# Antibody Fv mutations against a Thalassospira RelE/ParE family toxin

The target is a type II toxin-antitoxin system RelE/ParE family toxin from Thalassospira: MVIWSDHALSQLGQIHRYISETAPHYARHVSDTIADKSETLADFSARGRIVPEIGNPQIREIAVFSWRLIYQTDSGQTVIIAILHQRQSFTLPPTDND

The starting Fv, numbered sequentially along each chain: VH: EVQLVQSGPELKKPGASVKVSCKASGYSIELRAMNWVRQAPGQGLEWMGWIDTLSGKATYADDFKGRFVFSLDTSVSTAYLQISSLKAEDTAVYYCERPPPRGNWGQGTLVTVSS VL: DIQVTQSPSSLSASVGDRVTITCITSTDNGGKVNWYQQKPGKVPKLLISGVSSLEPGVPSRFSGSGSGTDFTLTISSLQPEDVATYYCLQSVGDISTFGQGTKVEIK

This is the structural model for those sequences.
């Protein structure tokens, strides 16, 4: 099972809201597709490239439309940690306990 | 494994209300849209509408505007269909469905409305 | 809401026959057609999304095609387990409409 951090889920909501201002049906299509692609990472977590800003083999990304879906793998668990537009630089998100 | 598990069958009198639940497991329910589909006995499928689980906004097909309300409680990973002022013609199996890509169906909930 | 007409309403065919079911819509939807199978006494199951994309685990004898307002589900070689009612779902914007269904039987 793939787990979504609160930060990544908030970013998905922001992407959905942004697109919805002009194209609500397309917004849902984008967010459903991002969620669907994330589900495949449970079995294929090494398919994404290493995030170049970080260089850590456990922090990888796949592209979905114009978005970077950033995930961390650790001991058989995959966690979606961020979603960014392809032109944005990744920085580590705040922890949920801070 | 993704599953949609619906509440059990309901027997109601005309004029009553019913609330059908659809509990999602194997994913976070807010991540994917949810459709509601009706099938009256011996009849075909009717698309009732959908709820956008990120915004909470529901959209209804014309025949289902009014007495039918979709809602969501993400804290318990559950979508709801509420039907008010029940009529005999509301007797049907009601399905929740996670639409494509890679969609899933609930097992259905029989609602029987009889005097 | 859009109007969706499915034909035929029912058909009987022999095992191994090629079966074709059509779904005609009142409005060009840009290729937003799904196909569902419902076996007797069972919940519906998605077969094909996006006109032609076969769902995982669906046998390759099923295929979808079409464009504009005219869409087709084909079963290349009918099998006994394919006895079911088949539905197309047409979507325009946020609204979807099922066809009335096609009951497929073995003769």
């Amino acid at each position: 099972m793939v787990i979504w951090s609160d930060h990544a889920l908030s970013q998905l909501g922001q992407i959905h809201r942004y697109i919805s201002e002009t194209a609500p049906h397309y917004a849902r299509h984008v967010s459903d597709t991002i969620a669907d692609k994330s589900e495949t990472l449970a079995d294929f977590s090494a398919r994404g490239r290493i995030v170049p800003e970080i260089g850590n083999p456990q922090i990888r990304e796949i592209a979905v439309f114009s978005w970077r879906l950033i995930y961390q793998t650790d001991s058989g668990q995959t966690v979606i940690i961020a979603i960014l537009h392809q032109r944005q630089s990744f920085t580590l998100p705040p922890t949920d306990n801070d | 494994e993704v599953q949609l598990v619906q509440s059990g069958p309901e027997l109601k009198k005309p004029g009553a209300s019913v609330k059908v639940s659809c509990k999602a497991s194997g994913y976070s329910i807010e991540l994917r849209a949810m459709n509601w589909v009706r099938q009256a006995p011996g009849q075909g499928l009717e698309w009732m509408g959908w709820i956008d689980t990120l915004s909470g906004k529901a959209t209804y097909a014309d025949d289902f505007k009014g007495r039918f309300v979709f809602s969501l409680d993400t804290s318990v990973s559950t979508a709801y269909l509420q039907i008010s002022s029940l009529k005999a013609e509301d007797t049907a199996v009601y399905y929740c469905e996670r639409p494509p890509p890679r969609g899933n169906w609930g097992q259905g909930t029989l609602v029987t409305v009889s005097s | 809401d859009i109007q969706v007409t499915q034909s035929p309403s029912s058909l009987s065919a022999s095992v191994g026959d090629r079966v074709t079911i059509t779904c005609i819509t009142s409005t060009d939807n840009g290729g937003k057609v799904n196909w569902y199978q419902q076996k007797p006494g069972k919940v519906p199951k998605l077969l094909i999304s996006g006109v032609s994309s076969l769902e995982p685990g669906v046998p390759s004898r099923f295929s979808g095609s079409g464009s504009g307002t005219d869409f087709t589900l084909t079963i290349s070689s009918l099998q006994p387990e394919d006895v079911a009612t088949y539905y197309c779902l047409q979507s325009v914007g946020d609204i979807s409409t099922f066809g009335q269904g096609t009951k497929v039987e073995i003769k």

All structures and binding outcomes here are computed predictions, and none has been measured.

## Heavy E30V / light D94Y

This mutant ranks higher than the start and becomes the running best. In CDR-L3, light Asp94 only grazes target His25. Tyr94 lies against target Arg28, His29 and Asp32, hydrogen bonding to the backbone of the first two and to Asp32. In CDR-H1, heavy Val30 trades the glutamate's contact with target Leu9 for a backbone hydrogen bond to target Arg28.

The tyrosine, with its broad ring and polar tip, is the likelier source of the gain, though the two mutations arrive together.

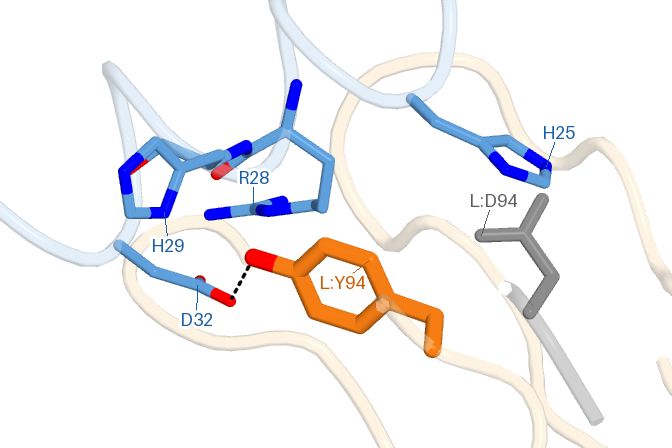
Light D94Y, with the old binder overlaid on the new pose, shows the old side chain in gray, the new in orange and target His25, Arg28, His29 and Asp32 in blue. The close-ups each come from a single predicted structure, whose polar contacts are dashed; only those that persist from model to model count as bonds in the text.

## Heavy L54G / light Y94D

The pair ranks far lower than the running best, and no reliable binding pose emerges. Heavy Leu54, in CDR-H2, rests against target Leu12, His16 and Arg28, and glycine has no side chain to cover that surface. Light Y94D meanwhile removes the ring just gained. Either loss could be responsible.

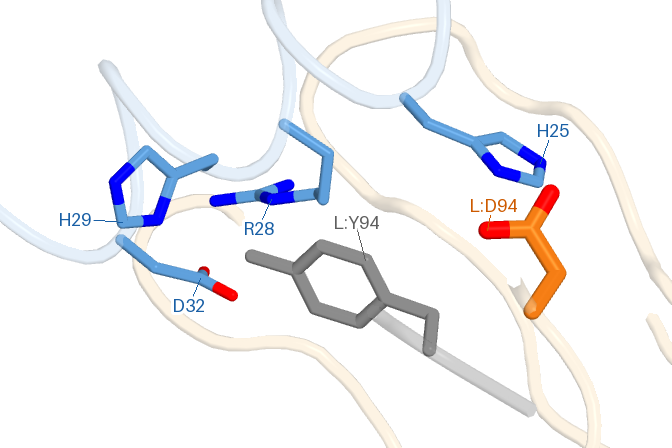
Light Y94D is overlaid on the earlier pose, beside target His25, Arg28, His29 and Asp32.

## Heavy L31F / heavy P101K

These mutations rank far lower, leaving the antibody's placement uncertain. Heavy Leu31 sits against a hydrophobic patch of target Trp4, Leu9 and Ala35, while its backbone bonds to target Arg28. Heavy Pro101, in CDR-H3, touches target Asp36. Phenylalanine is bulkier than leucine and lysine lacks proline's rigidity, so either loop might be disturbed.

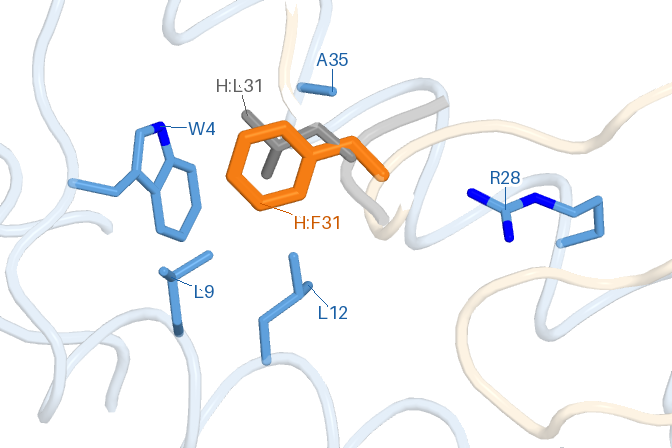
Heavy L31F is shown with target Trp4, Leu9, Leu12, Arg28 and Ala35.

## Heavy V30S / heavy D52I / heavy R98K / light Y94T

This combination also ranks far lower, with no dependable pose. Heavy Asp52 forms a salt bridge with target Arg28 and a hydrogen bond to target His16, neither of which an isoleucine side chain can make. Threonine lacks the reach of light Tyr94. Heavy R98K shortens a salt-bridge partner of target Glu39, and V30S alters a residue that binds through its backbone. D52I and Y94T look the most disruptive.

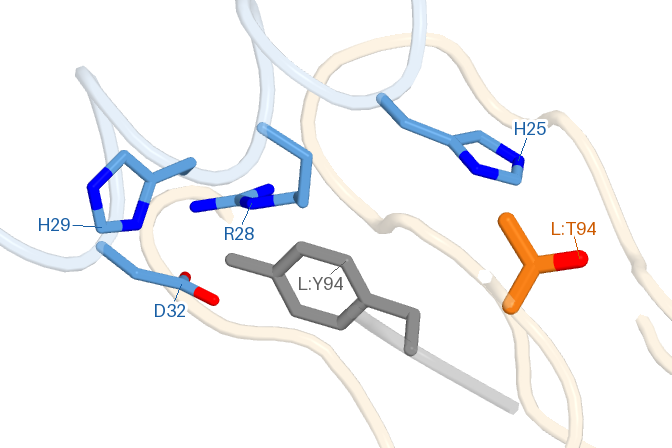
Light Y94T is placed on the earlier pose near target His25, Arg28, His29 and Asp32.

## Heavy V30I / heavy T53G / heavy R102F / light Y94L

The mutant lands far lower than the running best. Heavy Gly53 loses the threonine's hydrogen bond to target Arg28, and heavy Ile30 touches target Leu9 in place of its backbone bond to Arg28. Heavy Phe102 only brushes target Asp36, whereas arginine forms salt bridges with both Asp36 and Glu39. Light Leu94 lies against target Pro24 and His25, without the tyrosine's hydrogen bonds. The added hydrophobic contacts apparently cannot replace the polar ones.

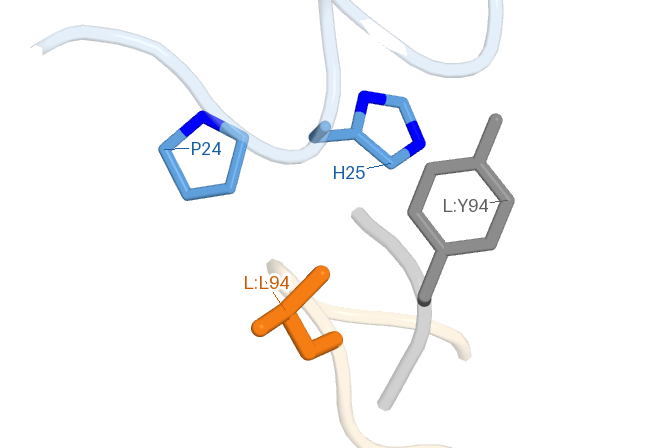
Light Y94L appears with target Pro24 and His25, the old binder overlaid on the new pose.

## Heavy L31I / heavy L54V

Conservative as they look, these mutations rank far lower, and the pose is unresolved. Heavy Leu31 meets target Trp4, Leu9 and Ala35, and heavy Leu54 meets target Leu12, His16 and Arg28. Both replacements stay hydrophobic but branch closer to the backbone, and valine is shorter, which suggests that shape matters at one or both sites.

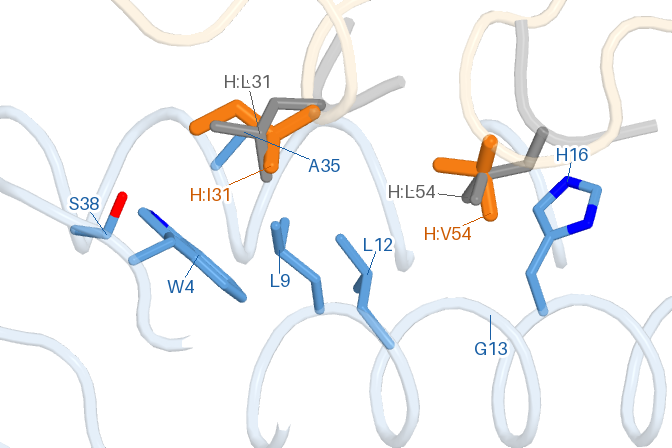
Heavy L31I and L54V are drawn with target Trp4, Leu9, Leu12, Gly13, His16, Ala35 and Ser38.

## Heavy T53D / heavy R102Y

Here the design ranks far lower and the pose shifts. An aspartate near target Arg28 might seem attractive, but heavy Asp53 makes no lasting target contact, and the threonine's hydrogen bond is gone. Heavy Tyr102 lies against target Asp32 and Asp36 and hydrogen bonds to the latter, yet it cannot form arginine's salt bridges. Both mutations make the binder more negative, probably a poor match for this acidic stretch of helix.

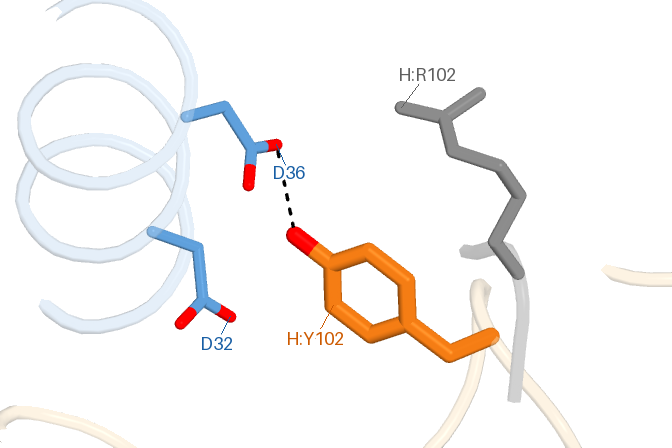
Heavy R102Y is shown with target Asp32 and Asp36, the old binder superposed on the new pose.

## Heavy V30E / heavy R102H

This pair ranks far lower. Heavy Glu30 keeps the backbone bond to target Arg28, so that bond does not require valine. Heavy His102, shorter than arginine and mostly neutral, loses the salt bridges to target Asp36 and Glu39 and only skims Glu39. Heavy Ala33 also loses its backbone bond to target Asp32. The missing positive charge is a plausible cause, although the restored glutamate may contribute.

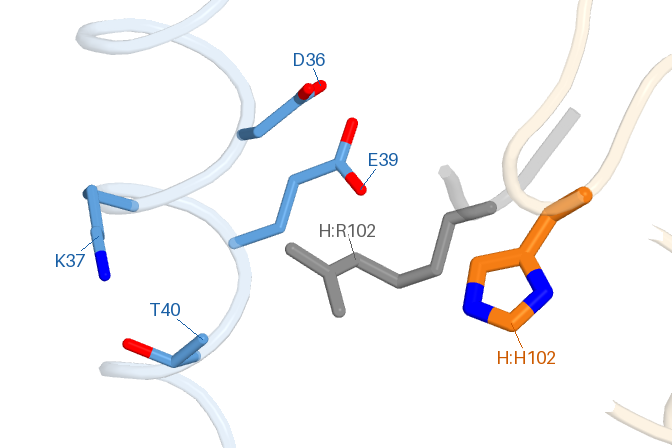
Heavy R102H is seen beside target Asp36, Lys37, Glu39 and Thr40.

## Heavy T59D / light V51A

The mutant ranks higher, and both mutations join the running best. In CDR-H2, heavy Thr59 hardly reaches target His25, whereas Asp59 hydrogen bonds to it, a natural pairing of carboxylate and imidazole. Light position 51, in CDR-L2, has no sustained target contact before or after.

Heavy Arg32 gives up its contacts with target Asp32 and Asp36, including a salt bridge to the latter, and settles against target Ala35. The new histidine bond may outweigh that loss, but an indirect effect of V51A remains possible.

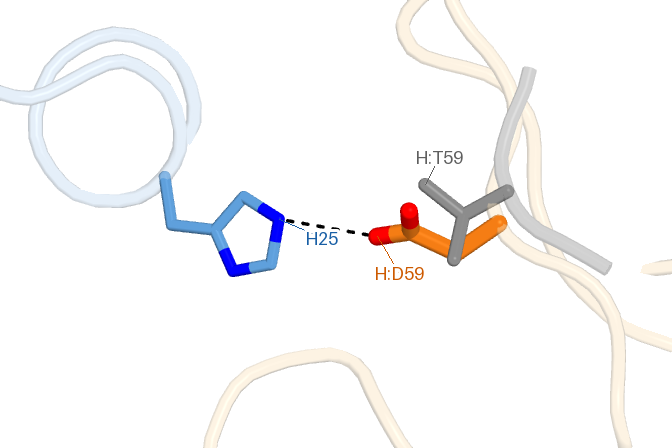
Heavy T59D is shown with target His25.

## Heavy S28N / heavy L54F / light V33A / light S52T

Together these rank higher, and all four are carried forward. Heavy Phe54 keeps the leucine's contacts with target Leu12 and His16 and extends to Gly13 and Ser31. Glycine leaves room on a helix surface, which a flat ring can plausibly fill. Heavy Asn28 touches target Leu9 just as serine does, and neither light-chain position steadily contacts the target. Heavy Arg32 also regains target Asp32. L54F is the most visible explanation, though it is not tested alone.

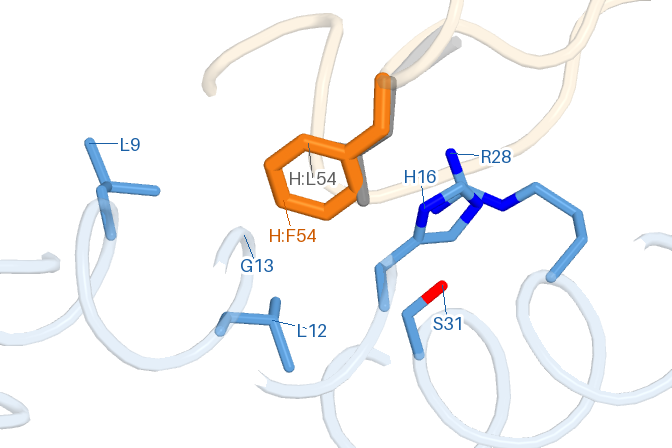
Heavy L54F is drawn among target Leu9, Leu12, Gly13, His16, Arg28 and Ser31.

## Heavy L31V / heavy A33I / heavy T53G / heavy D59R

This set ranks far lower than the new running best and yields no trustworthy pose. Valine shortens heavy Leu31's reach toward target Trp4, Leu9 and Ala35. Isoleucine adds bulk where heavy Ala33 fits against target Arg28 and bonds through its backbone to target Asp32. T53G removes a hydroxyl that binds Arg28, and D59R reverses the charge facing target His25. Any of these could contribute.

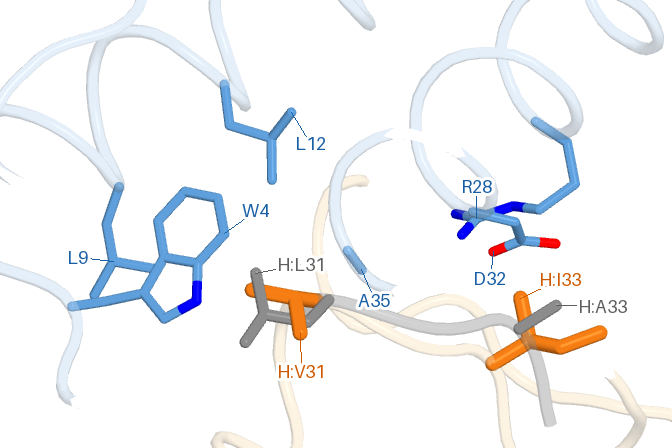
Heavy L31V and A33I appear with target Trp4, Leu9, Leu12, Arg28, Asp32 and Ala35.

## Heavy N28T / heavy F54V / heavy P101G / light Y94D

The result ranks far lower. Heavy Val54 still meets target Leu12, Gly13 and His16 but no longer Ser31. Heavy Gly101 loses target Asp36, and heavy Thr28 only grazes target Met1, Val2 and Leu9. Light Asp94 makes faint contact with target Pro24 and His25, with none of the tyrosine's hydrogen bonds. Smaller side chains appear to thin the interface in several places at once.

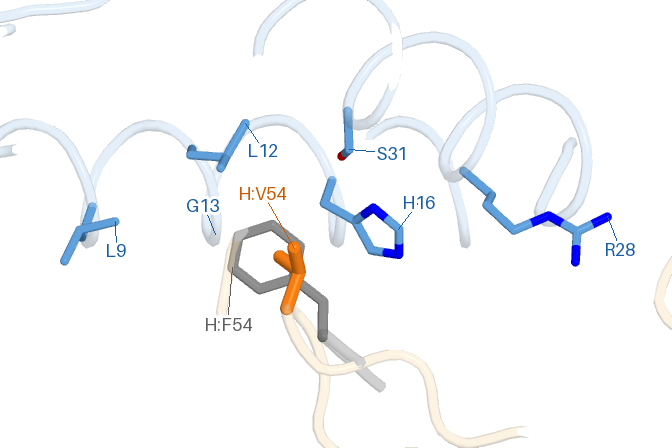
Heavy F54V is shown against target Leu9, Leu12, Gly13, His16, Arg28 and Ser31.

## Heavy L31F / heavy F54L

Exchanging these two residues ranks far lower. Heavy Phe31 keeps the leucine's contacts and adds target Leu12, while heavy Leu54 gives up target Gly13 and Ser31 and touches Arg28. Elsewhere, heavy Ala33 loses its backbone bond to target Asp32, and heavy Pro101 leaves target Asp36. Leu54 served in earlier running bests, so the ring at 31 may be adding to the cost by displacing its neighbors.

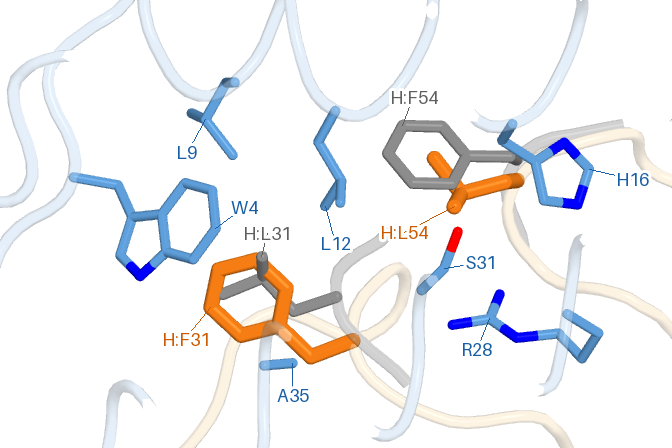
Heavy L31F and F54L are drawn with target Trp4, Leu9, Leu12, His16, Arg28, Ser31 and Ala35.

## Heavy D52T / light Y94G

With these two mutations the design ranks far lower and has no convincing pose. Threonine cannot reproduce heavy Asp52's salt bridge to target Arg28. Glycine strips away the light Tyr94 ring that spans target His25, Arg28, His29 and Asp32. Both affect partners of Arg28, hinting that this arginine anchors the interface.

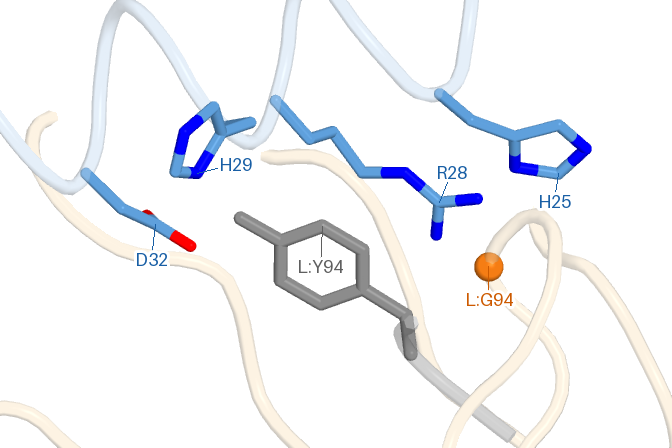
Light Y94G is shown beside target His25, Arg28, His29 and Asp32.

## Heavy L31F / light Y94Q

This mutant ranks far lower, and its placement on the target is again uncertain. Glutamine can hydrogen bond, but it lacks the length and flat surface that light Tyr94 offers target Arg28, His29 and Asp32. Heavy Phe31 again enlarges the side chain facing target Trp4, Leu9 and Ala35, so the effects cannot be separated.

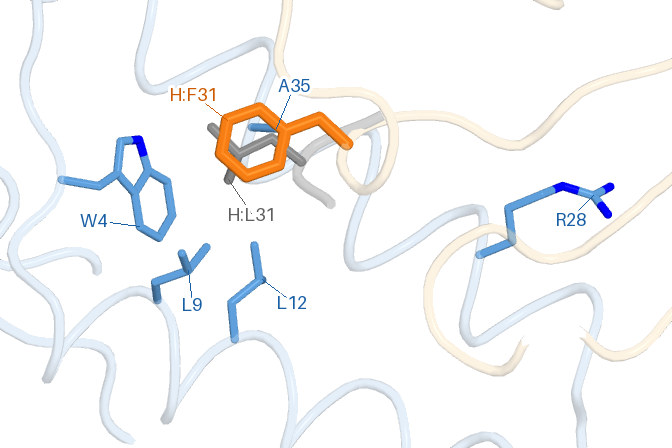
Heavy L31F appears near target Trp4, Leu9, Leu12, Arg28 and Ala35.

## Heavy V30I / light Y94R

The pair falls far lower in rank. Light Arg94 might be expected to pair with target Asp32, but it rests against target Pro24 and makes none of the tyrosine's bonds. Repulsion from target Arg28 could play a part. Heavy Ile30 only brushes target Leu9, and heavy residues 30 and 31 both lose their backbone bonds to Arg28. A regained salt bridge from heavy Arg102 to target Glu39 does not rescue the design.

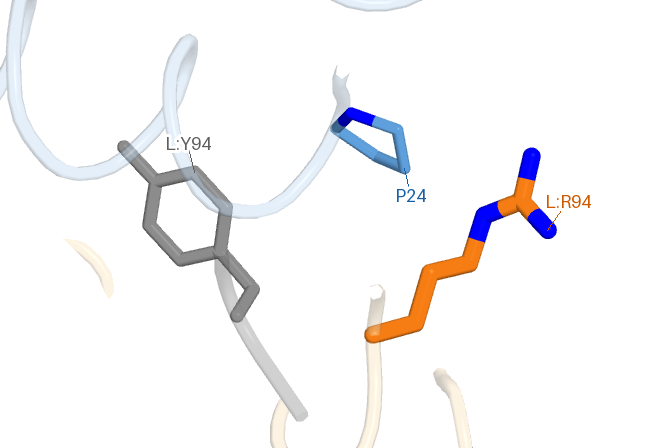
Light Y94R is shown with target Pro24, the old binder overlaid on the new pose.

## Heavy L31F / heavy R102K

This mutant ranks lower, though less severely than the other L31F combinations. Heavy Lys102 keeps the positive charge and forms salt bridges with target Asp36 and Glu39, although heavy Arg98 loses its own bridge to Glu39. Heavy Phe31 reaches target Leu12 but drops the backbone bond to target Arg28.

As with L31F/F54L, heavy Ala33 loses its bond to target Asp32 and heavy Pro101 leaves Asp36. That repetition suggests the phenylalanine disturbs the surrounding fit.

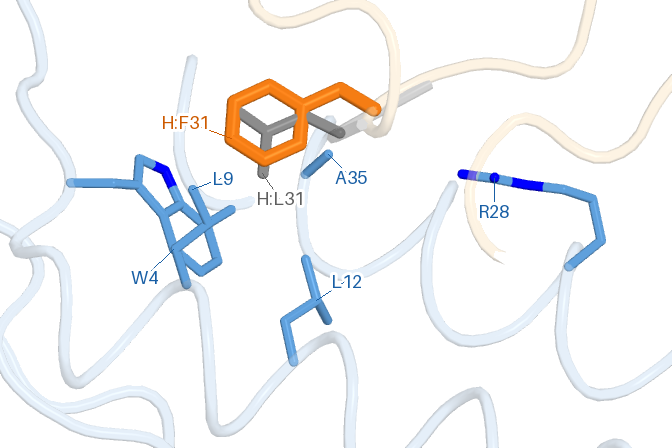
Heavy L31F is seen with target Trp4, Leu9, Leu12, Arg28 and Ala35.

## Heavy N28L / heavy V30G / heavy R32N / heavy F54Q

These mutations rank far lower, without a settled pose. Glutamine replaces the heavy Phe54 ring over target Leu12, Gly13, His16 and Ser31 with a flexible polar chain. Asparagine removes heavy Arg32's charge and length beside target Asp32 and Ala35. Gly30 may loosen CDR-H1, while Leu28 changes a contact with target Leu9. Their separate effects are unknown.

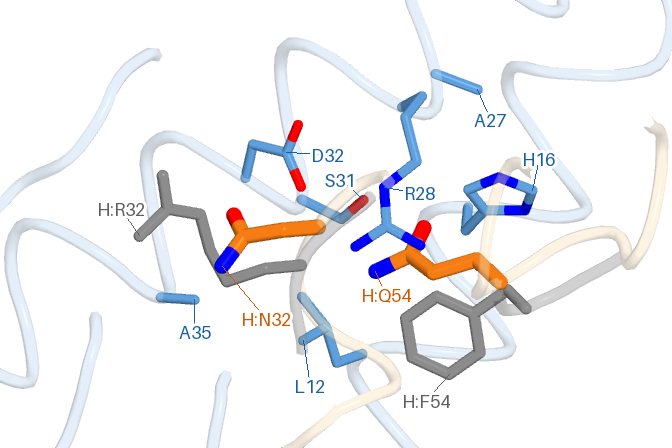
Heavy F54Q and R32N are overlaid on the earlier pose with target Leu12, His16, Ala27, Arg28, Ser31, Asp32 and Ala35.

## What this target wants from a binder

The overall best design carries heavy S28N/E30V/L54F/T59D and light V33A/V51A/S52T/D94Y. It ranks far higher than the start, and its interface is predicted with confidence.

Its sequence is: VH: EVQLVQSGPELKKPGASVKVSCKASGYNIVLRAMNWVRQAPGQGLEWMGWIDTFSGKADYADDFKGRFVFSLDTSVSTAYLQISSLKAEDTAVYYCERPPPRGNWGQGTLVTVSS VL: DIQVTQSPSSLSASVGDRVTITCITSTDNGGKANWYQQKPGKVPKLLISGATSLEPGVPSRFSGSGSGTDFTLTISSLQPEDVATYYCLQSVGYISTFGQGTKVEIK

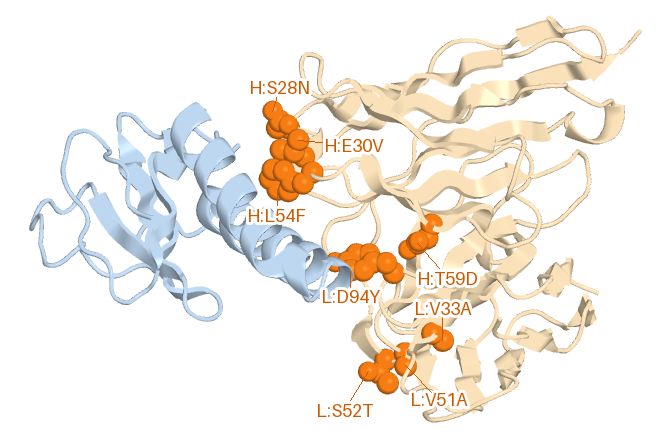
The final complex shows the target in pale blue, the binder in pale orange and side chains that differ from the start as orange spheres.

The predictions favor surrounding target Arg28. Heavy Asp52 supplies the opposite charge, Thr53 a hydroxyl, and Val30 and Leu31 backbone hydrogen bonds, while the small Ala33 and aromatic Trp50 lie against it. Light Tyr94 adds a ring and hydrogen bonds along the same helix, and every mutant that replaces it ranks far lower.

On the more hydrophobic surfaces, they favor leucine at heavy 31 for target Trp4, Leu9 and Ala35, and phenylalanine at heavy 54 over target Leu12, Gly13, His16 and Ser31. Target His25 suits a hydrogen-bond partner such as heavy Asp59. Target Asp36 and Glu39 call for long, positive side chains, supplied by heavy Arg98 and Arg102, with Pro101 alongside.

The predictions disfavor removing the charge at heavy 52 or 102, replacing heavy Thr53, shrinking heavy 54, or reshaping heavy Leu31, even when a larger residue touches more of the target. Since every mutant combines mutations, these position-by-position preferences are inferences, strongest where the same pattern recurs.